The target is a Band 7 domain-containing protein from Eumetazoa, possibly just one domain of the full protein. The site is a mostly helical surface with a short stretch of strand at one edge, and the binder is a 126-residue nanobody (VHH).

Target sequence: MVLSRARILQEYERAVIFRLGRLVQGGAKGPGIFFILPCIDAYARVDLRTRTYDVPPQEVLTKDSVTVSVDAVVYYRVSNATVSIANVENAHHSTRLLAQTTLRNTMGTRHLHEILSERMTISGSMQLSLDEATEAWGIKVERVEIKDVRLPVQLQRAMAAEAEAAREARAKVIAAEGEQKASRALREASEVIGDSPAALQLRYLQTLNTISAEKNSTIVFPLPIDILTYFMKSKESYEASHSHS

Starting nanobody: QVQLQESGGGLVQAGGSLRLSCAASERPVSEFIMGWFRQGPGKEREFAAAISRSGRSTYYADSVKGRFTISRDNDKNTVYLQMNSLKPDDTAVYYCAALEYYFYPSGFYEGDIDYWGQGTQVTVSS

Predicted starting complex, target first:
Amino acid sequence: MVLSRARILQEYERAVIFRLGRLVQGGAKGPGIFFILPCIDAYARVDLRTRTYDVPPQEVLTKDSVTVSVDAVVYYRVSNATVSIANVENAHHSTRLLAQTTLRNTMGTRHLHEILSERMTISGSMQLSLDEATEAWGIKVERVEIKDVRLPVQLQRAMAAEAEAAREARAKVIAAEGEQKASRALREASEVIGDSPAALQLRYLQTLNTISAEKNSTIVFPLPIDILTYFMKSKESYEASHSHS
Amino acid sequence: QVQLQESGGGLVQAGGSLRLSCAASERPVSEFIMGWFRQGPGKEREFAAAISRSGRSTYYADSVKGRFTISRDNDKNTVYLQMNSLKPDDTAVYYCAALEYYFYPSGFYEGDIDYWGQGTQVTVSS
Repeated sequence: MVLSRARILQEYERAVIFRLGRLVQGGAKGPGIFFILPCIDAYARVDLRTRTYDVPPQEVLTKDSVTVSVDAVVYYRVSNATVSIANVENAHHSTRLLAQTTLRNTMGTRHLHEILSERMTISGSMQLSLDEATEAWGIKVERVEIKDVRLPVQLQRAMAAEAEAAREARAKVIAAEGEQKASRALREASEVIGDSPAALQLRYLQTLNTISAEKNSTIVFPLPIDILTYFMKSKESYEASHSHS
Repeated sequence: QVQLQESGGGLVQAGGSLRLSCAASERPVSEFIMGWFRQGPGKEREFAAAISRSGRSTYYADSVKGRFTISRDNDKNTVYLQMNSLKPDDTAVYYCAALEYYFYPSGFYEGDIDYWGQGTQVTVSS
């Protein structure tokens, strides 16, 4: 007669038992005491507690062909001890590999401005997709947090330099517009000196209306196309943040 | 191919509630990650809510979290969006969206959606 042996499982543990290579009916055992038959039983202890996985930084191409470095944290746990042991060789390893792949795929389907401005939405989308994929091997992905998004240093410097140049050019345009409006108003007043007061008022109104229309359609400082692409996509993100309420 | 038809939109006063339905045809809704997008006047279409194929995971945009609840009824081949405590800012055309599952998913993102509904108008008056 084979002597049975007692084993103790913590509240957060389960045991998956195989007898003569077959899964023992009744599902995962525990918590508490369970018994095994040493010669014919094999078992695995499964920890049900939430684990964290720091996804290593991934260098990925965004949808707009910009290389970024992104890292994330994935919070997951075993949700079905039996499935996690019986249906996959290593559920933890598979989950970690899938997290890396999903991070790369998610970044590759997004524009840079979305990645920079909508991390919470992307994180939730990732969590849902990872959880959907890991259900088959008994893993629940509870949360995904995108931590850092890093741009190439040279691009950061180019964007800063273009932003500074744009601010200086805009200041010069505003000053020139002010001078031009003042000059036009003085010239228009001067030209109408001999006319009736009503004609003077009408010419002032027409002149001011022309200046306003001209300035409303006004001078756009052209940026290099690669920088402009970044700013235009960032504008979408930043208008979206102002519409959140 | 799957056809998605939204219903349940309309006019509602601020603070009110509305339930949108998205009925699928030709294929079971259980094959898809399902969700809702919305497009307000003069705005770009934005994500509102998503639900996994099994329903065990849901995700909401920050602007609707706590007020909207997505659910699915695979027996009726239908996905629902329960909208409570509606605000005038919630006025939009609401689109049902279906994403076919792939082993290496890219997430529930507008550019990756496989099937769209025609949209249903929700108007919240103050």

All structures and binding outcomes here are computed predictions, not measurements. Residues are numbered sequentially along each chain, without an antibody numbering scheme. At each step a script makes substitutions in the template, meaning the best nanobody design so far.

## Step 1: R53G + Y109V

Given R53G + Y109V, the model expects weaker binding. In the template, R53 in CDR2 forms a salt bridge and a backbone hydrogen bond with target E132, while Y109 in CDR3 rests against target T109 and R110. The variant cannot be placed reliably. Losing the charge pair or shrinking the aromatic side chain could each be responsible.

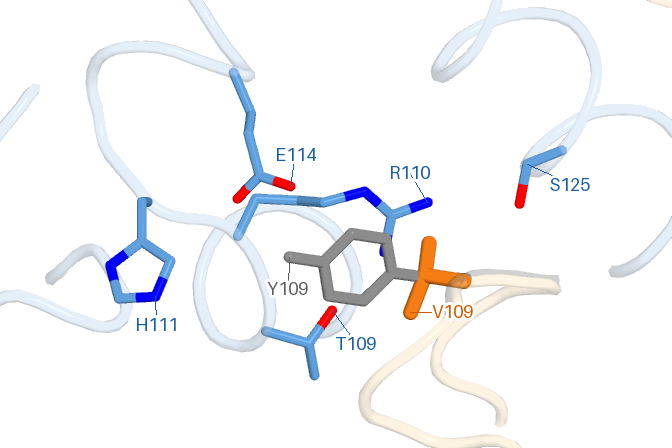
Y109V overlaid on the template's pose near target T109, R110 and E114, with the old side chain gray, the new one orange and target residues blue. These views use one predicted model apiece and draw its polar contacts as dashes; the text counts only contacts that most of the models share.

## Step 2: S52N + R56Y

Under S52N + R56Y, predicted affinity drops. Both positions are in CDR2. S52 only grazes target L128 and E132, but R56 forms a salt bridge with target D131, lies against E135 and K140, and hydrogen-bonds to the I139 backbone. No dependable pose emerges, plausibly because tyrosine cannot replace that charge pairing.

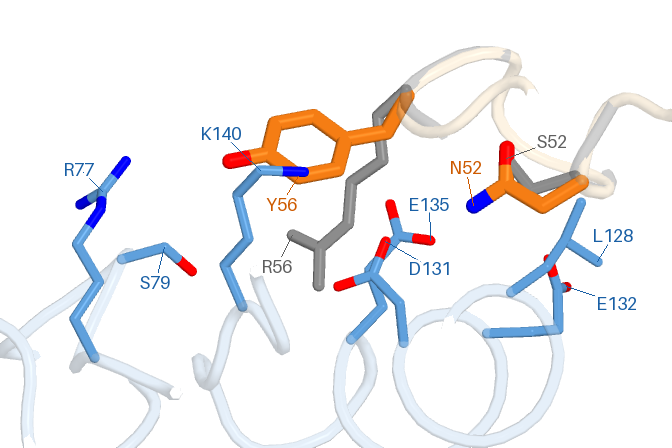
R56Y and S52N laid onto the template's pose, with target L128, D131, E132, E135 and K140.

## Step 3: R53W + F108Y + Y109F

By the model's reckoning, R53W + F108Y + Y109F is a weaker binder than the template, and its placement is uncertain. Tryptophan gives up the salt bridge to target E132. The CDR3 changes look milder: F108 bonds to target S125 through its backbone, and position 109 keeps its ring. That makes R53W my main suspect, though it is not isolated.

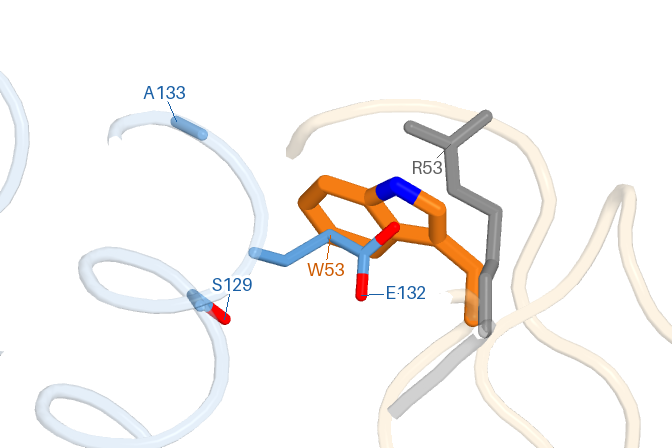
R53W superimposed on the template's pose beside target S129, E132 and A133.

## Step 4: Y104D + S106D

With Y104D + S106D, modelled binding deteriorates. In CDR3, Y104 leans on target L98 and makes a backbone hydrogen bond to target N105, while S106 skims target N105, T106 and T109. The variant has no trustworthy pose. Two carboxylates may be costly to bury against these uncharged residues.

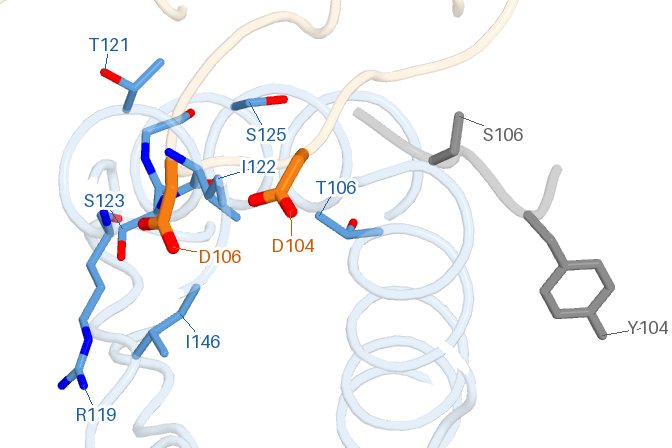
Y104D and S106D overlaid on the template's pose, with target T106, T121, G124 and S125.

## Step 5: I33E + S57G

Let's talk about I33E + S57G. It is predicted to hurt binding. I33 in CDR1 sits against target L128 and E132, and S57 in CDR2 hydrogen-bonds to target D131. The new contacts are uncertain, but glutamate would put negative charge beside target E132, and glycine removes the serine hydroxyl.

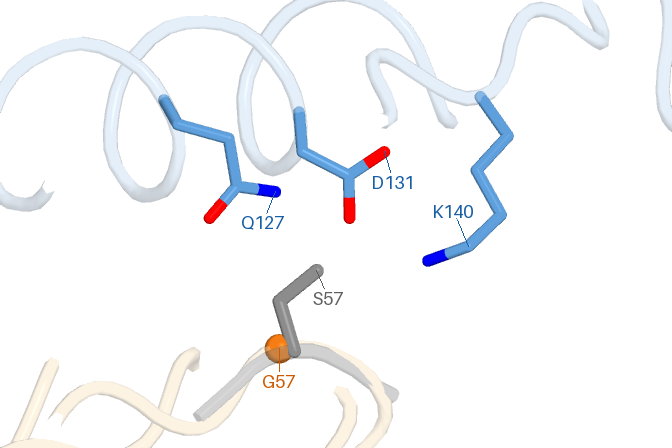
S57G laid onto the template's pose near target Q127, D131 and K140.

## Step 6: F103Y + P105G

Given F103Y + P105G, the model expects improved binding. The local CDR3 contacts don't explain it: position 103 has no stable contact either way, and G105 trades proline's packing on target S129 for glancing contacts with target T102, N105, T106 and T109. Elsewhere, R56 gains a backbone hydrogen bond to target K140, and S57 bonds to target Q127. Perhaps a more flexible loop lets CDR2 settle better. This becomes the template.

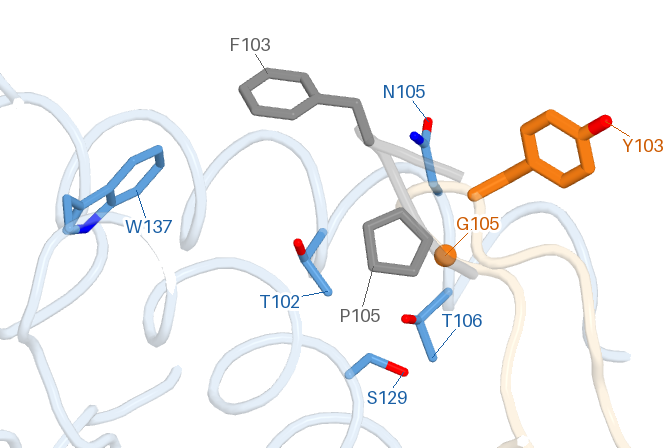
P105G and F103Y with target T102, N105, T106 and S129.

## Step 7: A50F + R53N + G107A

Under A50F + R53N + G107A, computed affinity falls sharply, and no pose is convincing. A50 in CDR2 and G107 in CDR3 lightly touch target L128 and S125, respectively, so larger residues might crowd the helix. Asparagine also cannot keep R53's salt bridge to target E132.

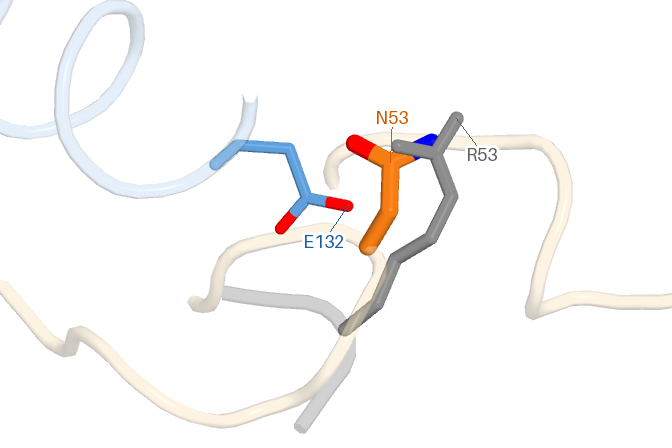
R53N beside target E132.

## Step 8: R53K + R56G + F108T

The model rates R53K + R56G + F108T a far weaker binder than the template and cannot dock it with confidence. Lysine keeps the charge that pairs with target E132, but not arginine's hydrogen-bonding geometry. Glycine deletes the side chain reaching target S79, D131, E135, I139 and K140. F108 only brushes target S125 here, so the arginines seem the likelier losses.

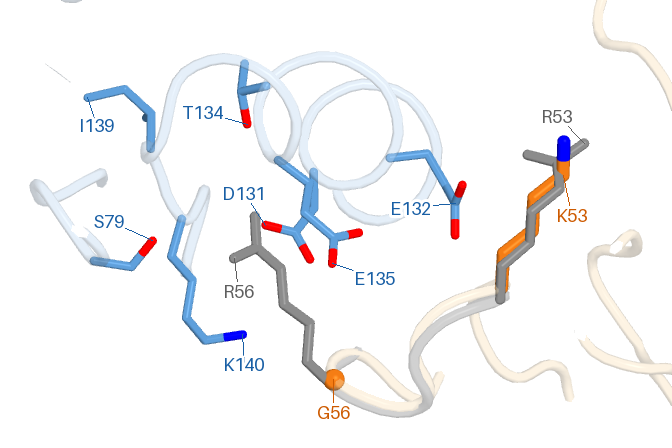
R56G and R53K overlaid on the template's pose, with target D131, E132, E135 and K140.

## Step 9: R56L + Y59A

With R56L + Y59A, predicted binding deteriorates badly. Leucine cannot reproduce R56's salt bridge or side-chain hydrogen bonds. Y59, also in CDR2, covers target T121 and G124 and bonds to the T121 backbone, a reach alanine lacks. The variant has no reliable pose, and either loss could contribute.

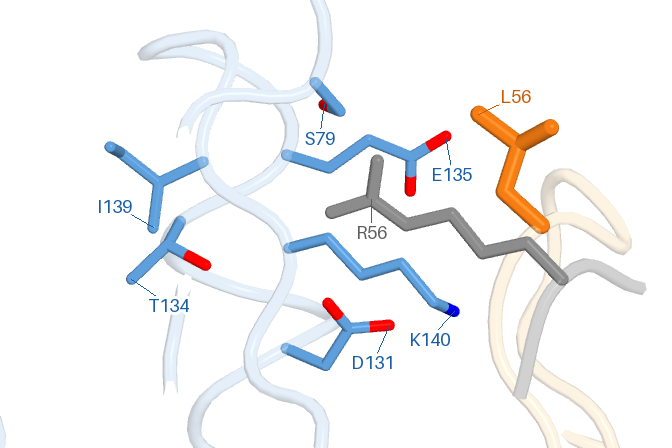
R56L among target S79, D131, E135, I139 and K140.

## Step 10: Y102R + Y109H

Take Y102R + Y109H. It is predicted to help binding. Position 102 in CDR3 makes no lasting contact before or after. Y109 lies against target R110 and S125, whereas H109 keeps the R110 contact and adds a hydrogen bond to target E114. Binder S106 also gains a backbone bond to target R110. A compact polar ring may suit this charged patch, and both substitutions carry forward.

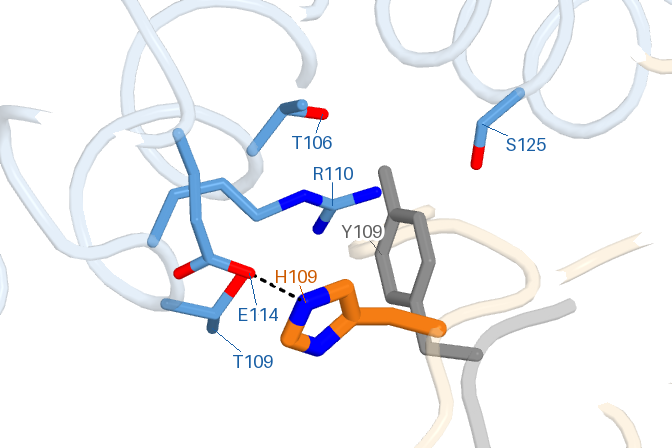
Y109H with target T109, R110, E114 and S125.

## Step 11: R53T + S54G

Given R53T + S54G, the model expects diminished binding. T53 still touches and hydrogen-bonds to target E132, but the salt bridge is gone. Next door, G54 loses serine's hydrogen bond to target E135, and the S106 backbone bond to target R110 disappears too. This acidic patch seems to reward positive charge, a hydroxyl donor, or both.

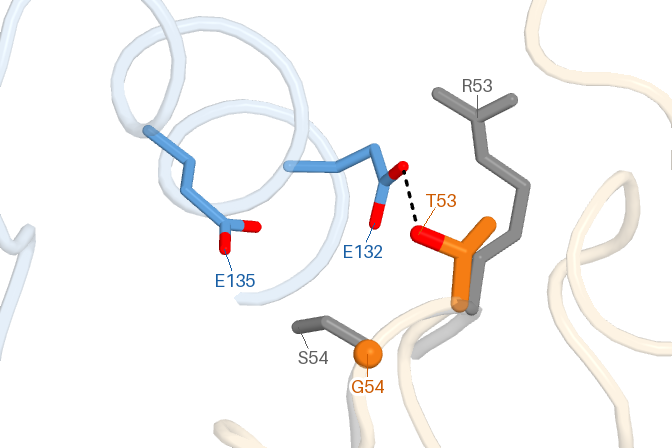
R53T and S54G beside target E132 and E135.

## Step 12: I33R + S106G + F108T

Under I33R + S106G + F108T, predicted affinity rises. R33 keeps the packing on target L128 and adds a salt bridge to target E132. G106 exchanges serine's contacts with target T109 and R110 for a backbone bond to target S125, previously made by F108. T108 now sits on target T121 and G124 and bonds to the T121 backbone.

Elsewhere, binder D112 pairs with target R110, T58 gains a backbone bond to target Q127, Y104 shifts from target T101 to T109, and S57 loses its bond to target D131. Better charge matching and a closer CDR3 fit may both help. All three substitutions enter the template.

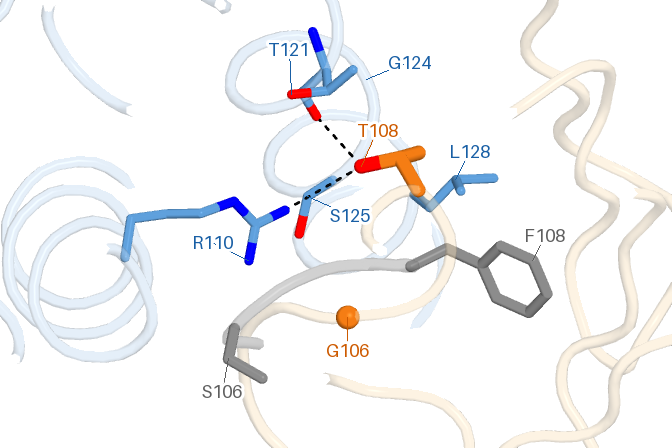
S106G and F108T, with the old binder laid onto the new pose, near target R110, T121, G124 and S125.

## Step 13: R33K + R56Y + Y103L

By the model's reckoning, R33K + R56Y + Y103L binds more weakly than the template. K33 retains the salt bridge to target E132 but leaves L128. Y56 keeps many of arginine's contacts without the salt bridge to target D131. L103 merely grazes target S129, where Y103 had come to rest on target L98. Binder R53 and T58 lose backbone bonds, and S57 regaining its bond to target D131 apparently does not compensate.

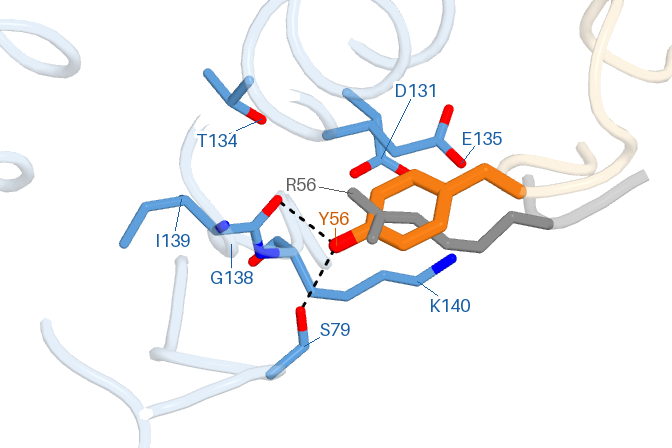
R56Y with target S79, D131, E135, I139 and K140.

## Step 14: R56P + Y104G

With R56P + Y104G, modelled binding gets much worse. The whole R56 network shrinks to a faint contact with target E135. G104 makes a backbone bond to target T106 but loses tyrosine's packing on target N105 and T109. Although S57 again bonds to target D131, stripping side-chain contacts from two loops probably costs far more.

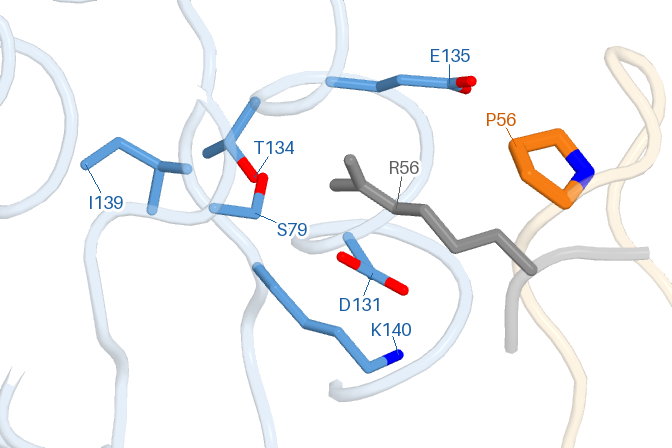
R56P near target D131, E135, I139 and K140.

## Step 15: S57I + G106E

Consider S57I + G106E. It is predicted to hurt binding severely, leaving no credible pose. S57 bonds to target Q127 and touches D131, a polar setting for isoleucine. G106 brings its backbone up to target S125, where glutamate may not fit. Step 4 also fared poorly with an acid here, though neither step tests it alone.

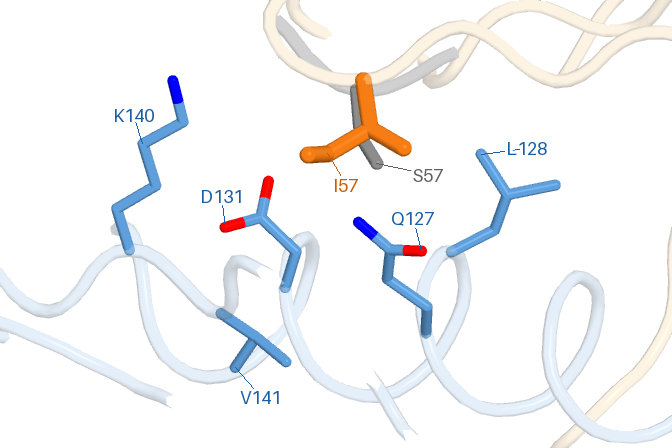
S57I beside target Q127, L128, D131 and K140.

## Step 16: Y103P + G105Y

Given Y103P + G105Y, the model expects stronger binding. P103 gives up the contact with target L98, while Y105 packs against target T109 in place of glycine's light contacts. Binder Y104 moves from target T109 to T102, and R33 picks up target S129. The new ring plausibly covers more of the helix, and proline may steady the loop. Both are kept.

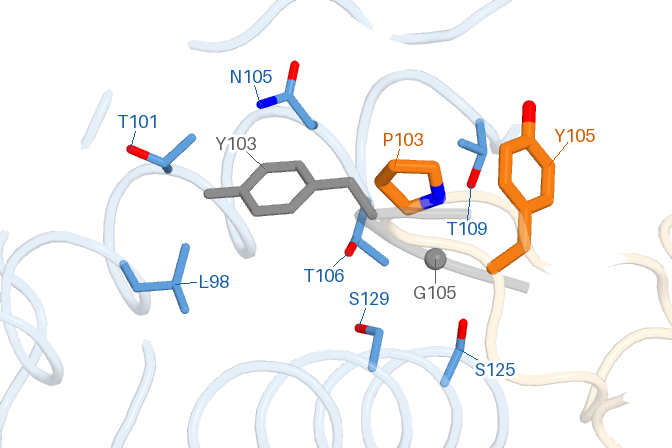
G105Y and Y103P with target L98, N105, T109 and S129.

## Step 17: S57A + T108Y

Under S57A + T108Y, computed affinity drops steeply. A57 still touches target D131 and adds L128. Y108 loses threonine's hydrogen bond and packing at target T121 and G124, and only skims target R110 and S125. Binder R33 and S52 gain contacts, but R56 and T58 lose backbone bonds and Y59 leaves target L128. The bulky ring may be shifting the interface, though S57A could contribute.

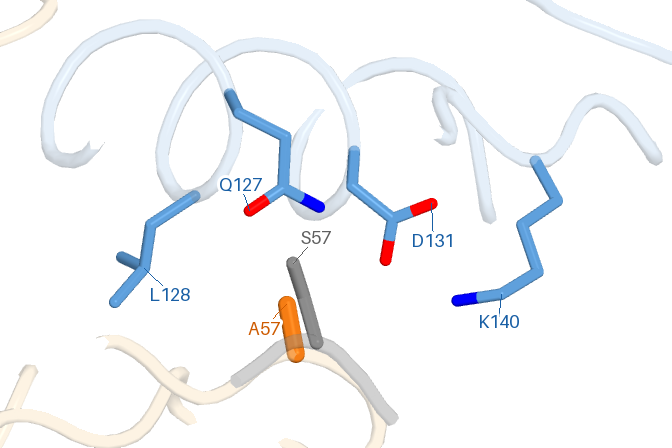
S57A near target Q127, L128, D131 and K140.

## The resulting design

The best design overall comes from step 16 and is predicted to bind far better than the start, with a confidently modelled interface. It carries I33R + Y102R + F103P + P105Y + S106G + F108T + Y109H.

Final sequence: QVQLQESGGGLVQAGGSLRLSCAASERPVSEFRMGWFRQGPGKEREFAAAISRSGRSTYYADSVKGRFTISRDNDKNTVYLQMNSLKPDDTAVYYCAALEYRPYYGGTHEGDIDYWGQGTQVTVSS

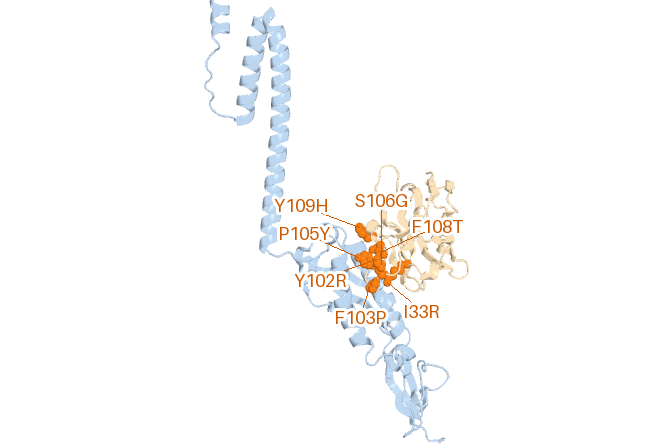
The final complex, with the target pale blue, the binder pale orange and side chains that differ from the start as orange spheres.

## What this target wants

The predictions favor arginines facing the target's acidic patch: binder R33 and R53 on target E132, and R56 on target D131, reaching across to the strand at I139 and K140. Around them they favor small polar residues at binder positions 54, 57 and 58, plus Y59 lying over target G124.

In CDR3, they favor tyrosines at 104 and 105 against target T102, N105 and T109, with glycine at 106 and threonine at 108 close to the target helix spanning T121 to S125. Binder H109 and D112 supply polar partners for the target's R110 and E114 patch. Binder positions 102 and 103 make no stable contact in the final design.

Every step changes several residues, so individual preferences remain inferences. With that caveat, the predictions argue against replacing binder R53 or R56, putting acids at 33, 104 or 106, stripping the rings from 59 or 104, swapping out S57, or placing tyrosine at 108.